Interviewer: The target is PTS sugar transporter subunit IIB: MKKIFLCCAAGMSTSMVMNKMKQAAAAQGIAVDIIAVSMDDFERTLPNYDCCLLGPQIKYKFEEFNKKAAAVGKRVAVIDSMDYGMMRGDKILAAALALLDEPSLNK

The starting nanobody, numbered sequentially rather than by an antibody scheme, is: QLQLVESGGGLVQAGGSLRLSCTASGSAFAMGWFRQGPGKEREFVAVINVDSGRAYYVDSVKGRFTISRDNAKNTLYLQMNSLKSEDTAVYYCAALRIINYGLYWYWGKGTRVTVSS

Folding the sequences together gives this model.
Amino acid sequence: MKKIFLCCAAGMSTSMVMNKMKQAAAAQGIAVDIIAVSMDDFERTLPNYDCCLLGPQIKYKFEEFNKKAAAVGKRVAVIDSMDYGMMRGDKILAAALALLDEPSLNK
Amino acid sequence: QLQLVESGGGLVQAGGSLRLSCTASGSAFAMGWFRQGPGKEREFVAVINVDSGRAYYVDSVKGRFTISRDNAKNTLYLQMNSLKSEDTAVYYCAALRIINYGLYWYWGKGTRVTVSS
């Protein structure tokens, strides 16, 4: 089972995006575990998940978080601000699935 | 900018087949197909990771549609078999790139598929 976590500063929009992604996964018959956490929870969440998607508001954290994730062979990327704001869970999920198959973005 | 040009749409009888093509002007991390039926929002159909070749499909097309790529021609395909009236839609080629750490989708103009009973 693929395990994806969203990491954002805080707020209701992260939970709404997570729910839209879960709805898209259910409608597509894709077995995924999706959670949303604050950026303070990044390090404790990373060991149990396959990849991380950052909300656009915390893209300044990308280099730090990607360095930590890459050290354990895991991927991080920033969600497009338009897709995030419009809560396009189907697009965000499709991008996450593709990211899980890519060997590395940081080399 | 990445440009995507679809072709292969048309009118087909239910139960028939079509093959859609999409030529990309540059590289992408992943490519896929979305579709927009009459009165509906654009929805996911399939995506393929360019390097691994692993593909994901919406349940309604599994076993009937196959996404593939010709890497030498930078061309994406969607083989559509056993077509049903509910497959009637404008099909959009999509490409996913990573730019400045972000995941961005690029879109073609679409190709129309009409499945008649």

Designer: All structures and outcomes here are computed predictions, untested by experiment.

Interviewer: Does the R54G candidate, changed in the binder's CDR2 loop, outperform the starting baseline at binding?

Designer: No, they are predicted to perform alike, so the baseline stays. Arginine forms a salt bridge with target D101 but sits near the positive target K2. Glycine only grazes D101, so losing both attraction and repulsion may even out.

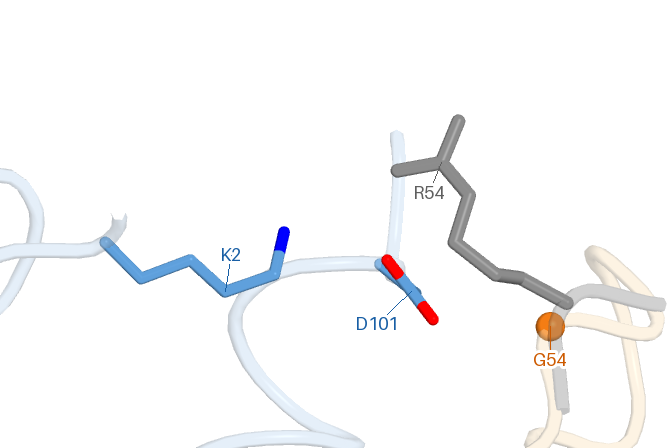
R54G beside target K2 and D101, with the old side chain gray, the new residue orange and target residues blue. Each close-up shows one of several predicted models, with close polar atoms joined by dashes; the text follows the consensus of the predictions, so the two can differ.

Interviewer: Does F29Y, in CDR1, reduce the binder's hold?

Designer: Yes, the predicted hold is reduced. Phenylalanine rests against target A98, L99 and E102. An added hydroxyl may suit that partly nonpolar patch less well, but this candidate cannot be placed reliably enough to tell.

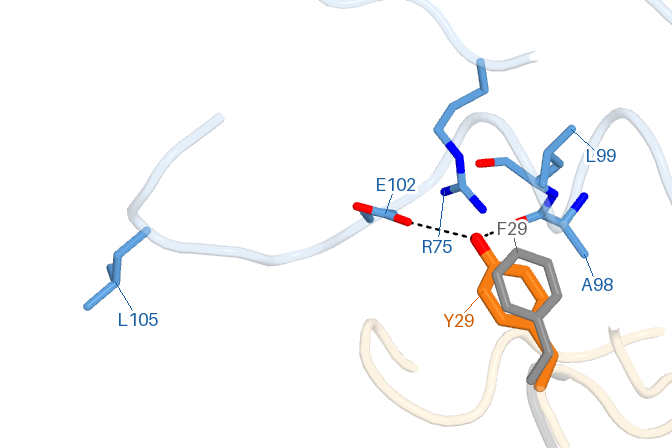
F29Y near target A98, L99 and E102.

Interviewer: Does binding rise after Y101L, in CDR3?

Designer: No, predicted binding falls. Tyrosine lies against target F62, hydrogen-bonds to target E63 and pairs its backbone with that of target V78. Leucine lacks both ring and hydroxyl, a plausible cause, though its own placement is uncertain.

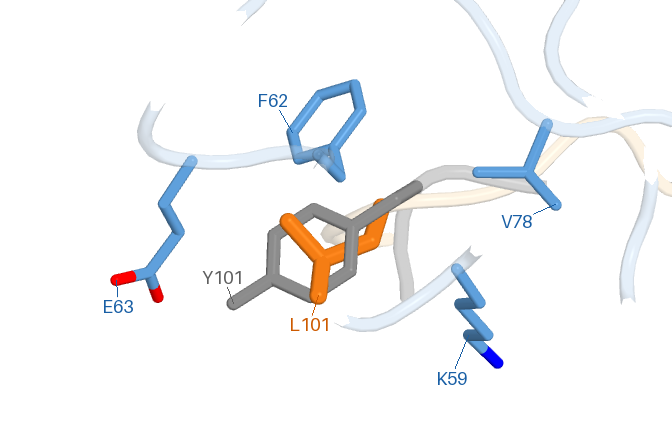
Y101L with target F62, E63 and V78.

Interviewer: I'm curious whether L96I with Y101M leaves the target bound more firmly.

Designer: No, less firmly in the prediction. Binder L96, early in CDR3, touches target A95, and methionine cannot reproduce tyrosine's hydrogen bond to target E63. With paired mutations and no dependable structure, neither can take the blame alone.

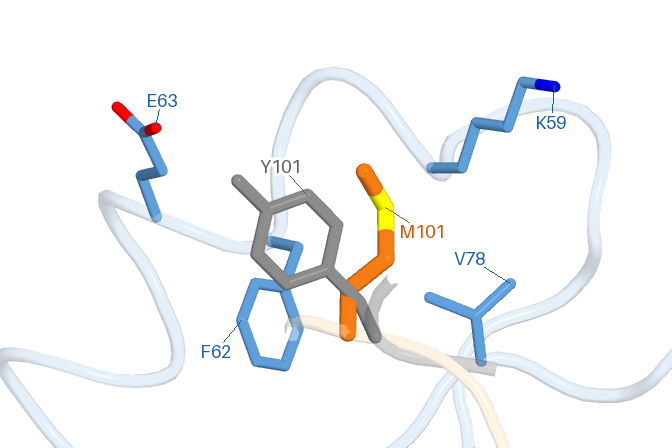
Y101M with target F62, E63 and V78.

Interviewer: Can Y56W, at the edge of CDR2, be regarded as beneficial?

Designer: No, it is predicted to be inconsequential, and tyrosine stays. Both rings contact target K2 and L97 and donate a hydrogen bond to target D101. Tryptophan also leans on D101, without evident benefit.

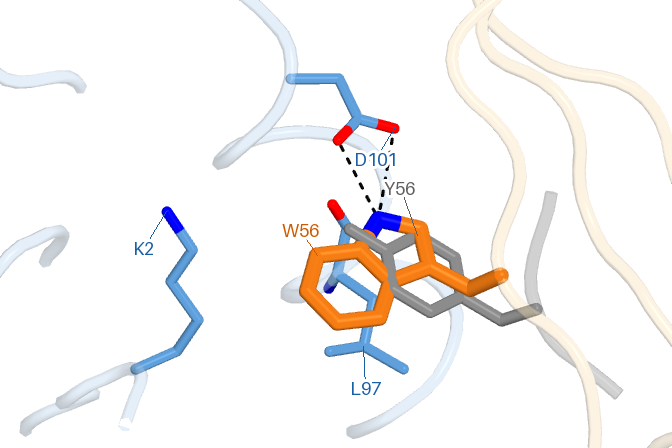
Y56W beside target K2, L97 and D101.

Interviewer: Do N49R in CDR2 and G102H in CDR3 together cost us any binding?

Designer: No, they bring a large predicted gain and become the baseline. Arginine keeps asparagine's hydrogen bond to the target A98 backbone and turns a simple contact with target D101 into a salt bridge, despite the positive target R75 nearby. Where glycine only brushes target V78, histidine rests against it and target K59. Either mutation, or both, could be responsible.

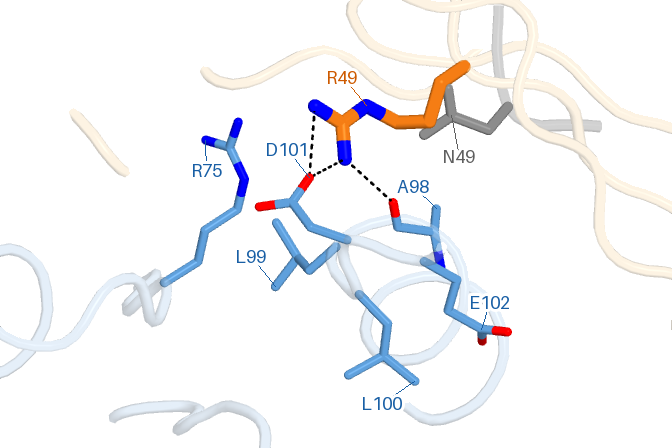
N49R among target R75, A98 and D101.

Interviewer: Does the L103M candidate, changed in CDR3, outperform this baseline?

Designer: No, it is predicted to underperform and is set aside. Leucine contacts target A77, A95 and L99, with a backbone hydrogen bond to target V78. Methionine keeps these and also reaches target L53 and I79, so the contacts do not explain the drop.

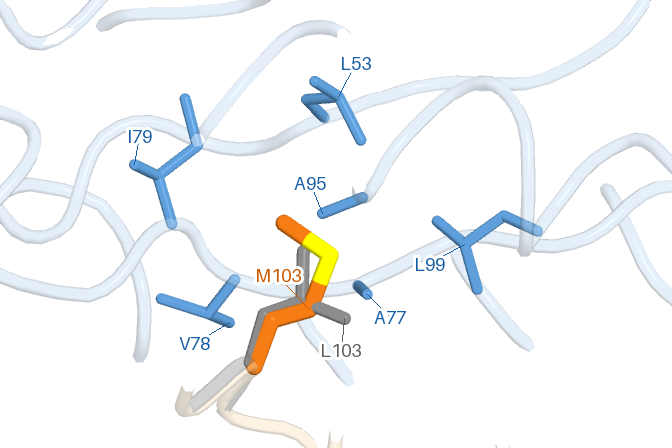
L103M among target L53, A77, I79, A95 and L99.

Interviewer: Does G53Q with R54Y loosen the binder's hold?

Designer: No, the computed hold is about the same, and neither is kept. In CDR2, glutamine skims target N106 where glycine has no lasting contact. Tyrosine preserves arginine's contacts with target E102 and P103 and adds target L100, perhaps offsetting a lost hydrogen bond to the E102 backbone.

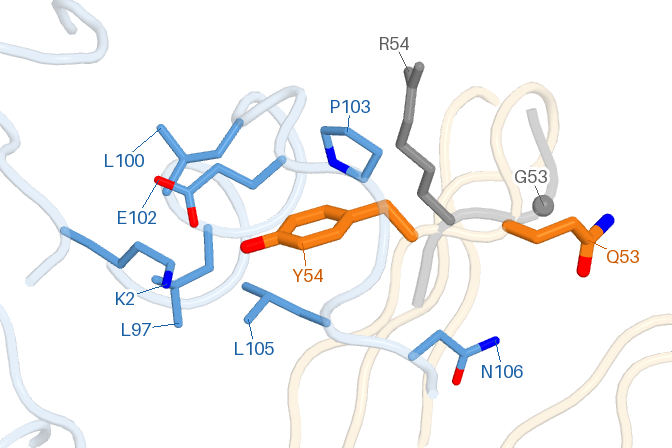
G53Q and R54Y near target L100, E102, P103 and N106.

Interviewer: Tell me whether binding rises after H102E with L103M.

Designer: Yes, predicted binding rises, making this the baseline. Glutamate retains histidine's contacts with target K59 and V78 and adds a salt bridge to that lysine. Methionine reaches target L53 and I79 but leaves L99. Since L103M alone fares worse, the credit appears to belong to glutamate, probably through its charge.

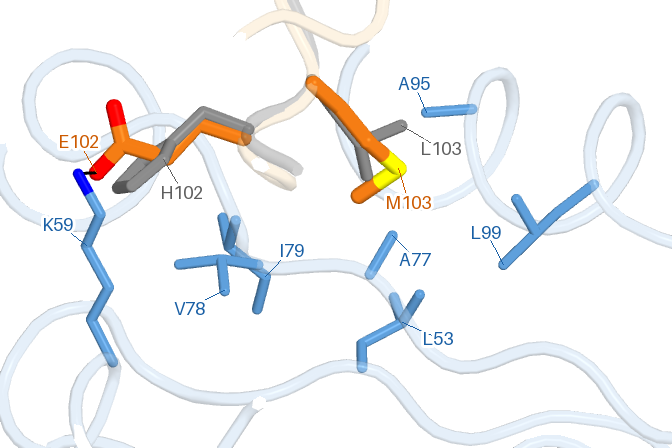
H102E and L103M with target L53, K59, V78 and I79.

Interviewer: Do R54K and M103F together leave the target bound more firmly?

Designer: No, far less firmly by prediction, with no trustworthy bound arrangement. In the baseline, binder R54 touches target D101 and E102, while binder M103 nestles among target L53, A77, I79 and A95. A rigid ring may not fit there, though the lysine could also contribute.

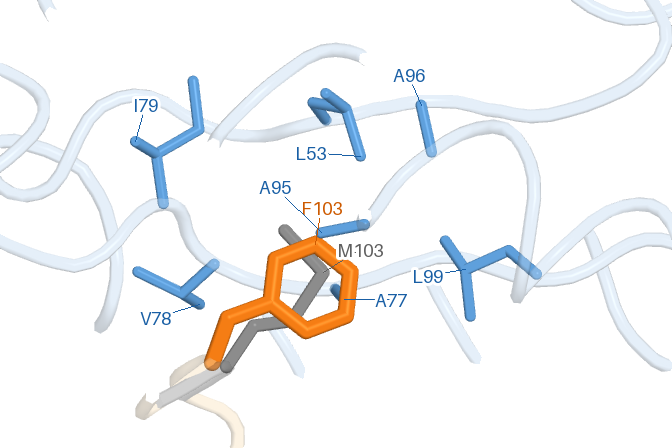
M103F among target L53, A77, I79 and A95.

Interviewer: Is M103Y with W105Q beneficial for engaging the target?

Designer: No, it is predicted to be highly detrimental. Binder W105, late in CDR3, covers K91, A94 and A95 on a target helix and hydrogen-bonds to the K91 backbone. Glutamine gives up that broad ring, while tyrosine brings bulk and polarity to methionine's nonpolar site. Either could hurt, but the candidate's placement is unresolved.

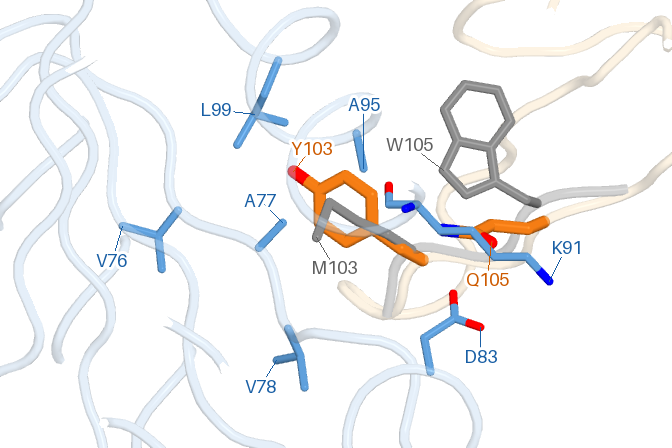
M103Y and W105Q laid onto the earlier design's pose, near target A77, K91 and A95.

Interviewer: Does Y104H, in CDR3, cost us anything?

Designer: No, it gains predicted binding and joins the baseline. Tyrosine simply rests against target D80. Histidine keeps that contact and adds a hydrogen bond, suggesting that its smaller ring positions a donor better for the carboxylate.

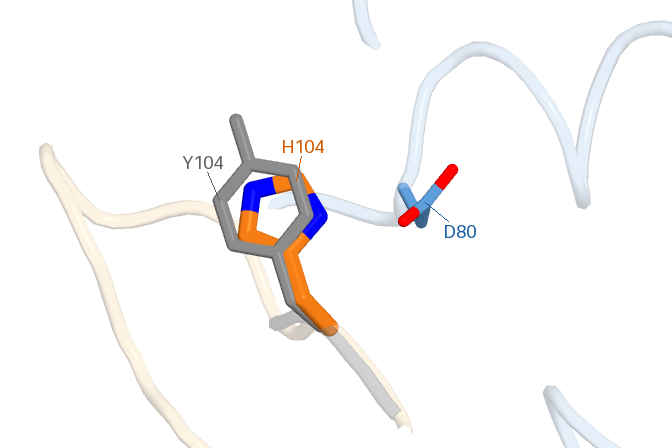
Y104H beside target D80.

Interviewer: Does the W105Y candidate outperform the updated baseline?

Designer: No, it is predicted to underperform by a wide margin. No reliable structure emerges, but tyrosine may be unable to match tryptophan's coverage of target K91, A94 and A95 while also bonding to the K91 backbone. Being aromatic seems insufficient here.

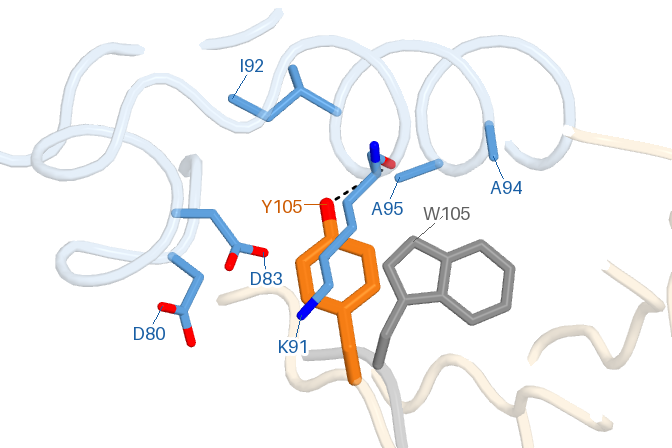
W105Y near target K91, A94 and A95.

Interviewer: Does D51E with Y101N reduce the hold?

Designer: Yes, the modelled hold is reduced. Binder D51, in CDR2, hardly reaches target R75, and glutamate finds no stable partner. Asparagine keeps tyrosine's contact with target F62 and backbone bond to target V78, but loses the bond to target E63. That loss is a plausible cause, though the mutations are not separated.

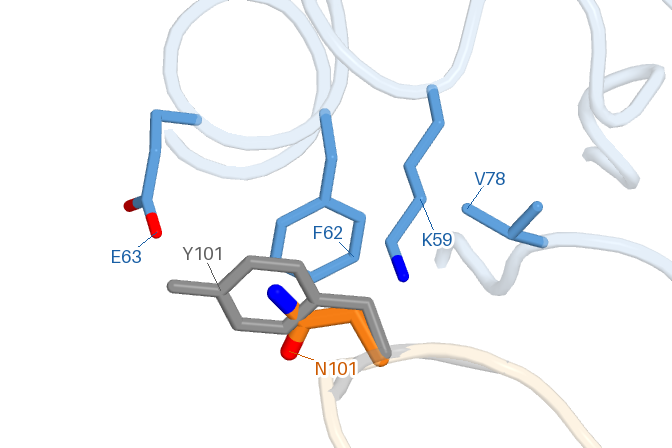
Y101N with target F62, E63 and V78.

Interviewer: Does binding rise after F29Y with R49N?

Designer: No, predicted binding falls sharply. Tyrosine retains phenylalanine's current contacts, target R75 and L99, and adds A98. Asparagine bonds to the target backbone at A98 instead of L99 and loses arginine's salt bridge with target D101. That bridge probably matters, but F29Y alone also hurts the starting design.

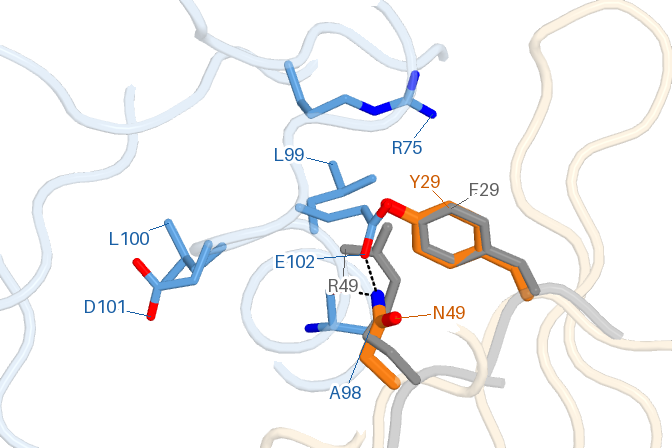
F29Y and R49N near target R75, A98, L99 and D101.

Interviewer: I'm curious whether R49N with Y101H leaves the target bound more firmly.

Designer: No, it is expected to be bound less firmly. Histidine preserves tyrosine's interactions with target F62, E63 and V78. Asparagine touches target D101 and hydrogen-bonds to target E102 and the A98 backbone, but the salt bridge is gone again. That points toward binder position 49 without clearing the histidine.

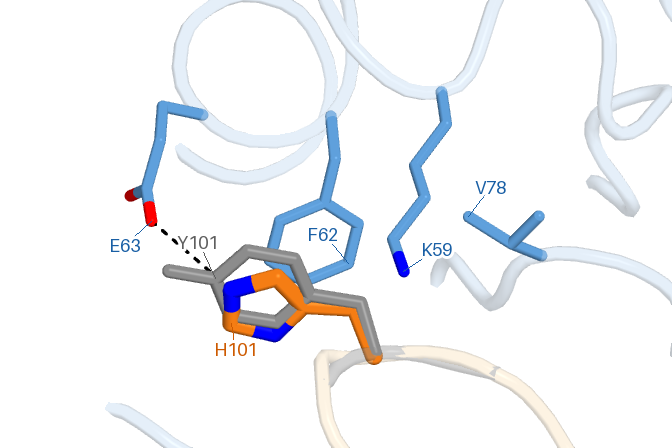
Y101H with target F62, E63 and V78.

Interviewer: Which candidate ranks best overall?

Designer: The one carrying N49R, G102E, L103M and Y104H, which has a confidently modelled interface and is predicted to bind far better than the start: QLQLVESGGGLVQAGGSLRLSCTASGSAFAMGWFRQGPGKEREFVAVIRVDSGRAYYVDSVKGRFTISRDNAKNTLYLQMNSLKSEDTAVYYCAALRIINYEMHWYWGKGTRVTVSS

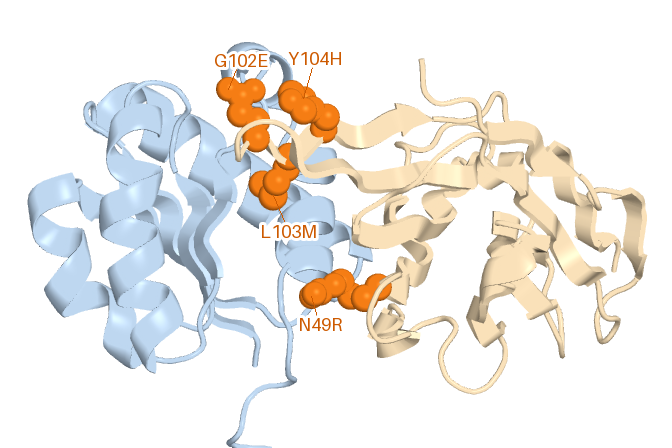
The whole final complex, with the target pale blue, the binder pale orange and side chains that differ from the start as orange spheres.

Interviewer: What does this target want from a binder?

Designer: The predictions favor a CDR3 that pairs with the target strand at V78 through the backbones of binder positions 101 and 103. Along that loop, they favor tyrosine at 101 for target F62 and E63, glutamate at 102 for target K59, histidine at 104 for target D80, and tryptophan at 105 against the target helix. Position 103 appears to suit an aliphatic side chain, with no evidence that methionine beats leucine.

Elsewhere on the binder, they favor arginine at 49, opposite target D101, and phenylalanine at 29 against target L99, while positions 53, 54 and 56 tolerate some change. They argue against replacing binder Y101 or W105, adding a hydroxyl at 29 and, less certainly because those mutations come paired, putting a ring at 103 or removing the charge at 49.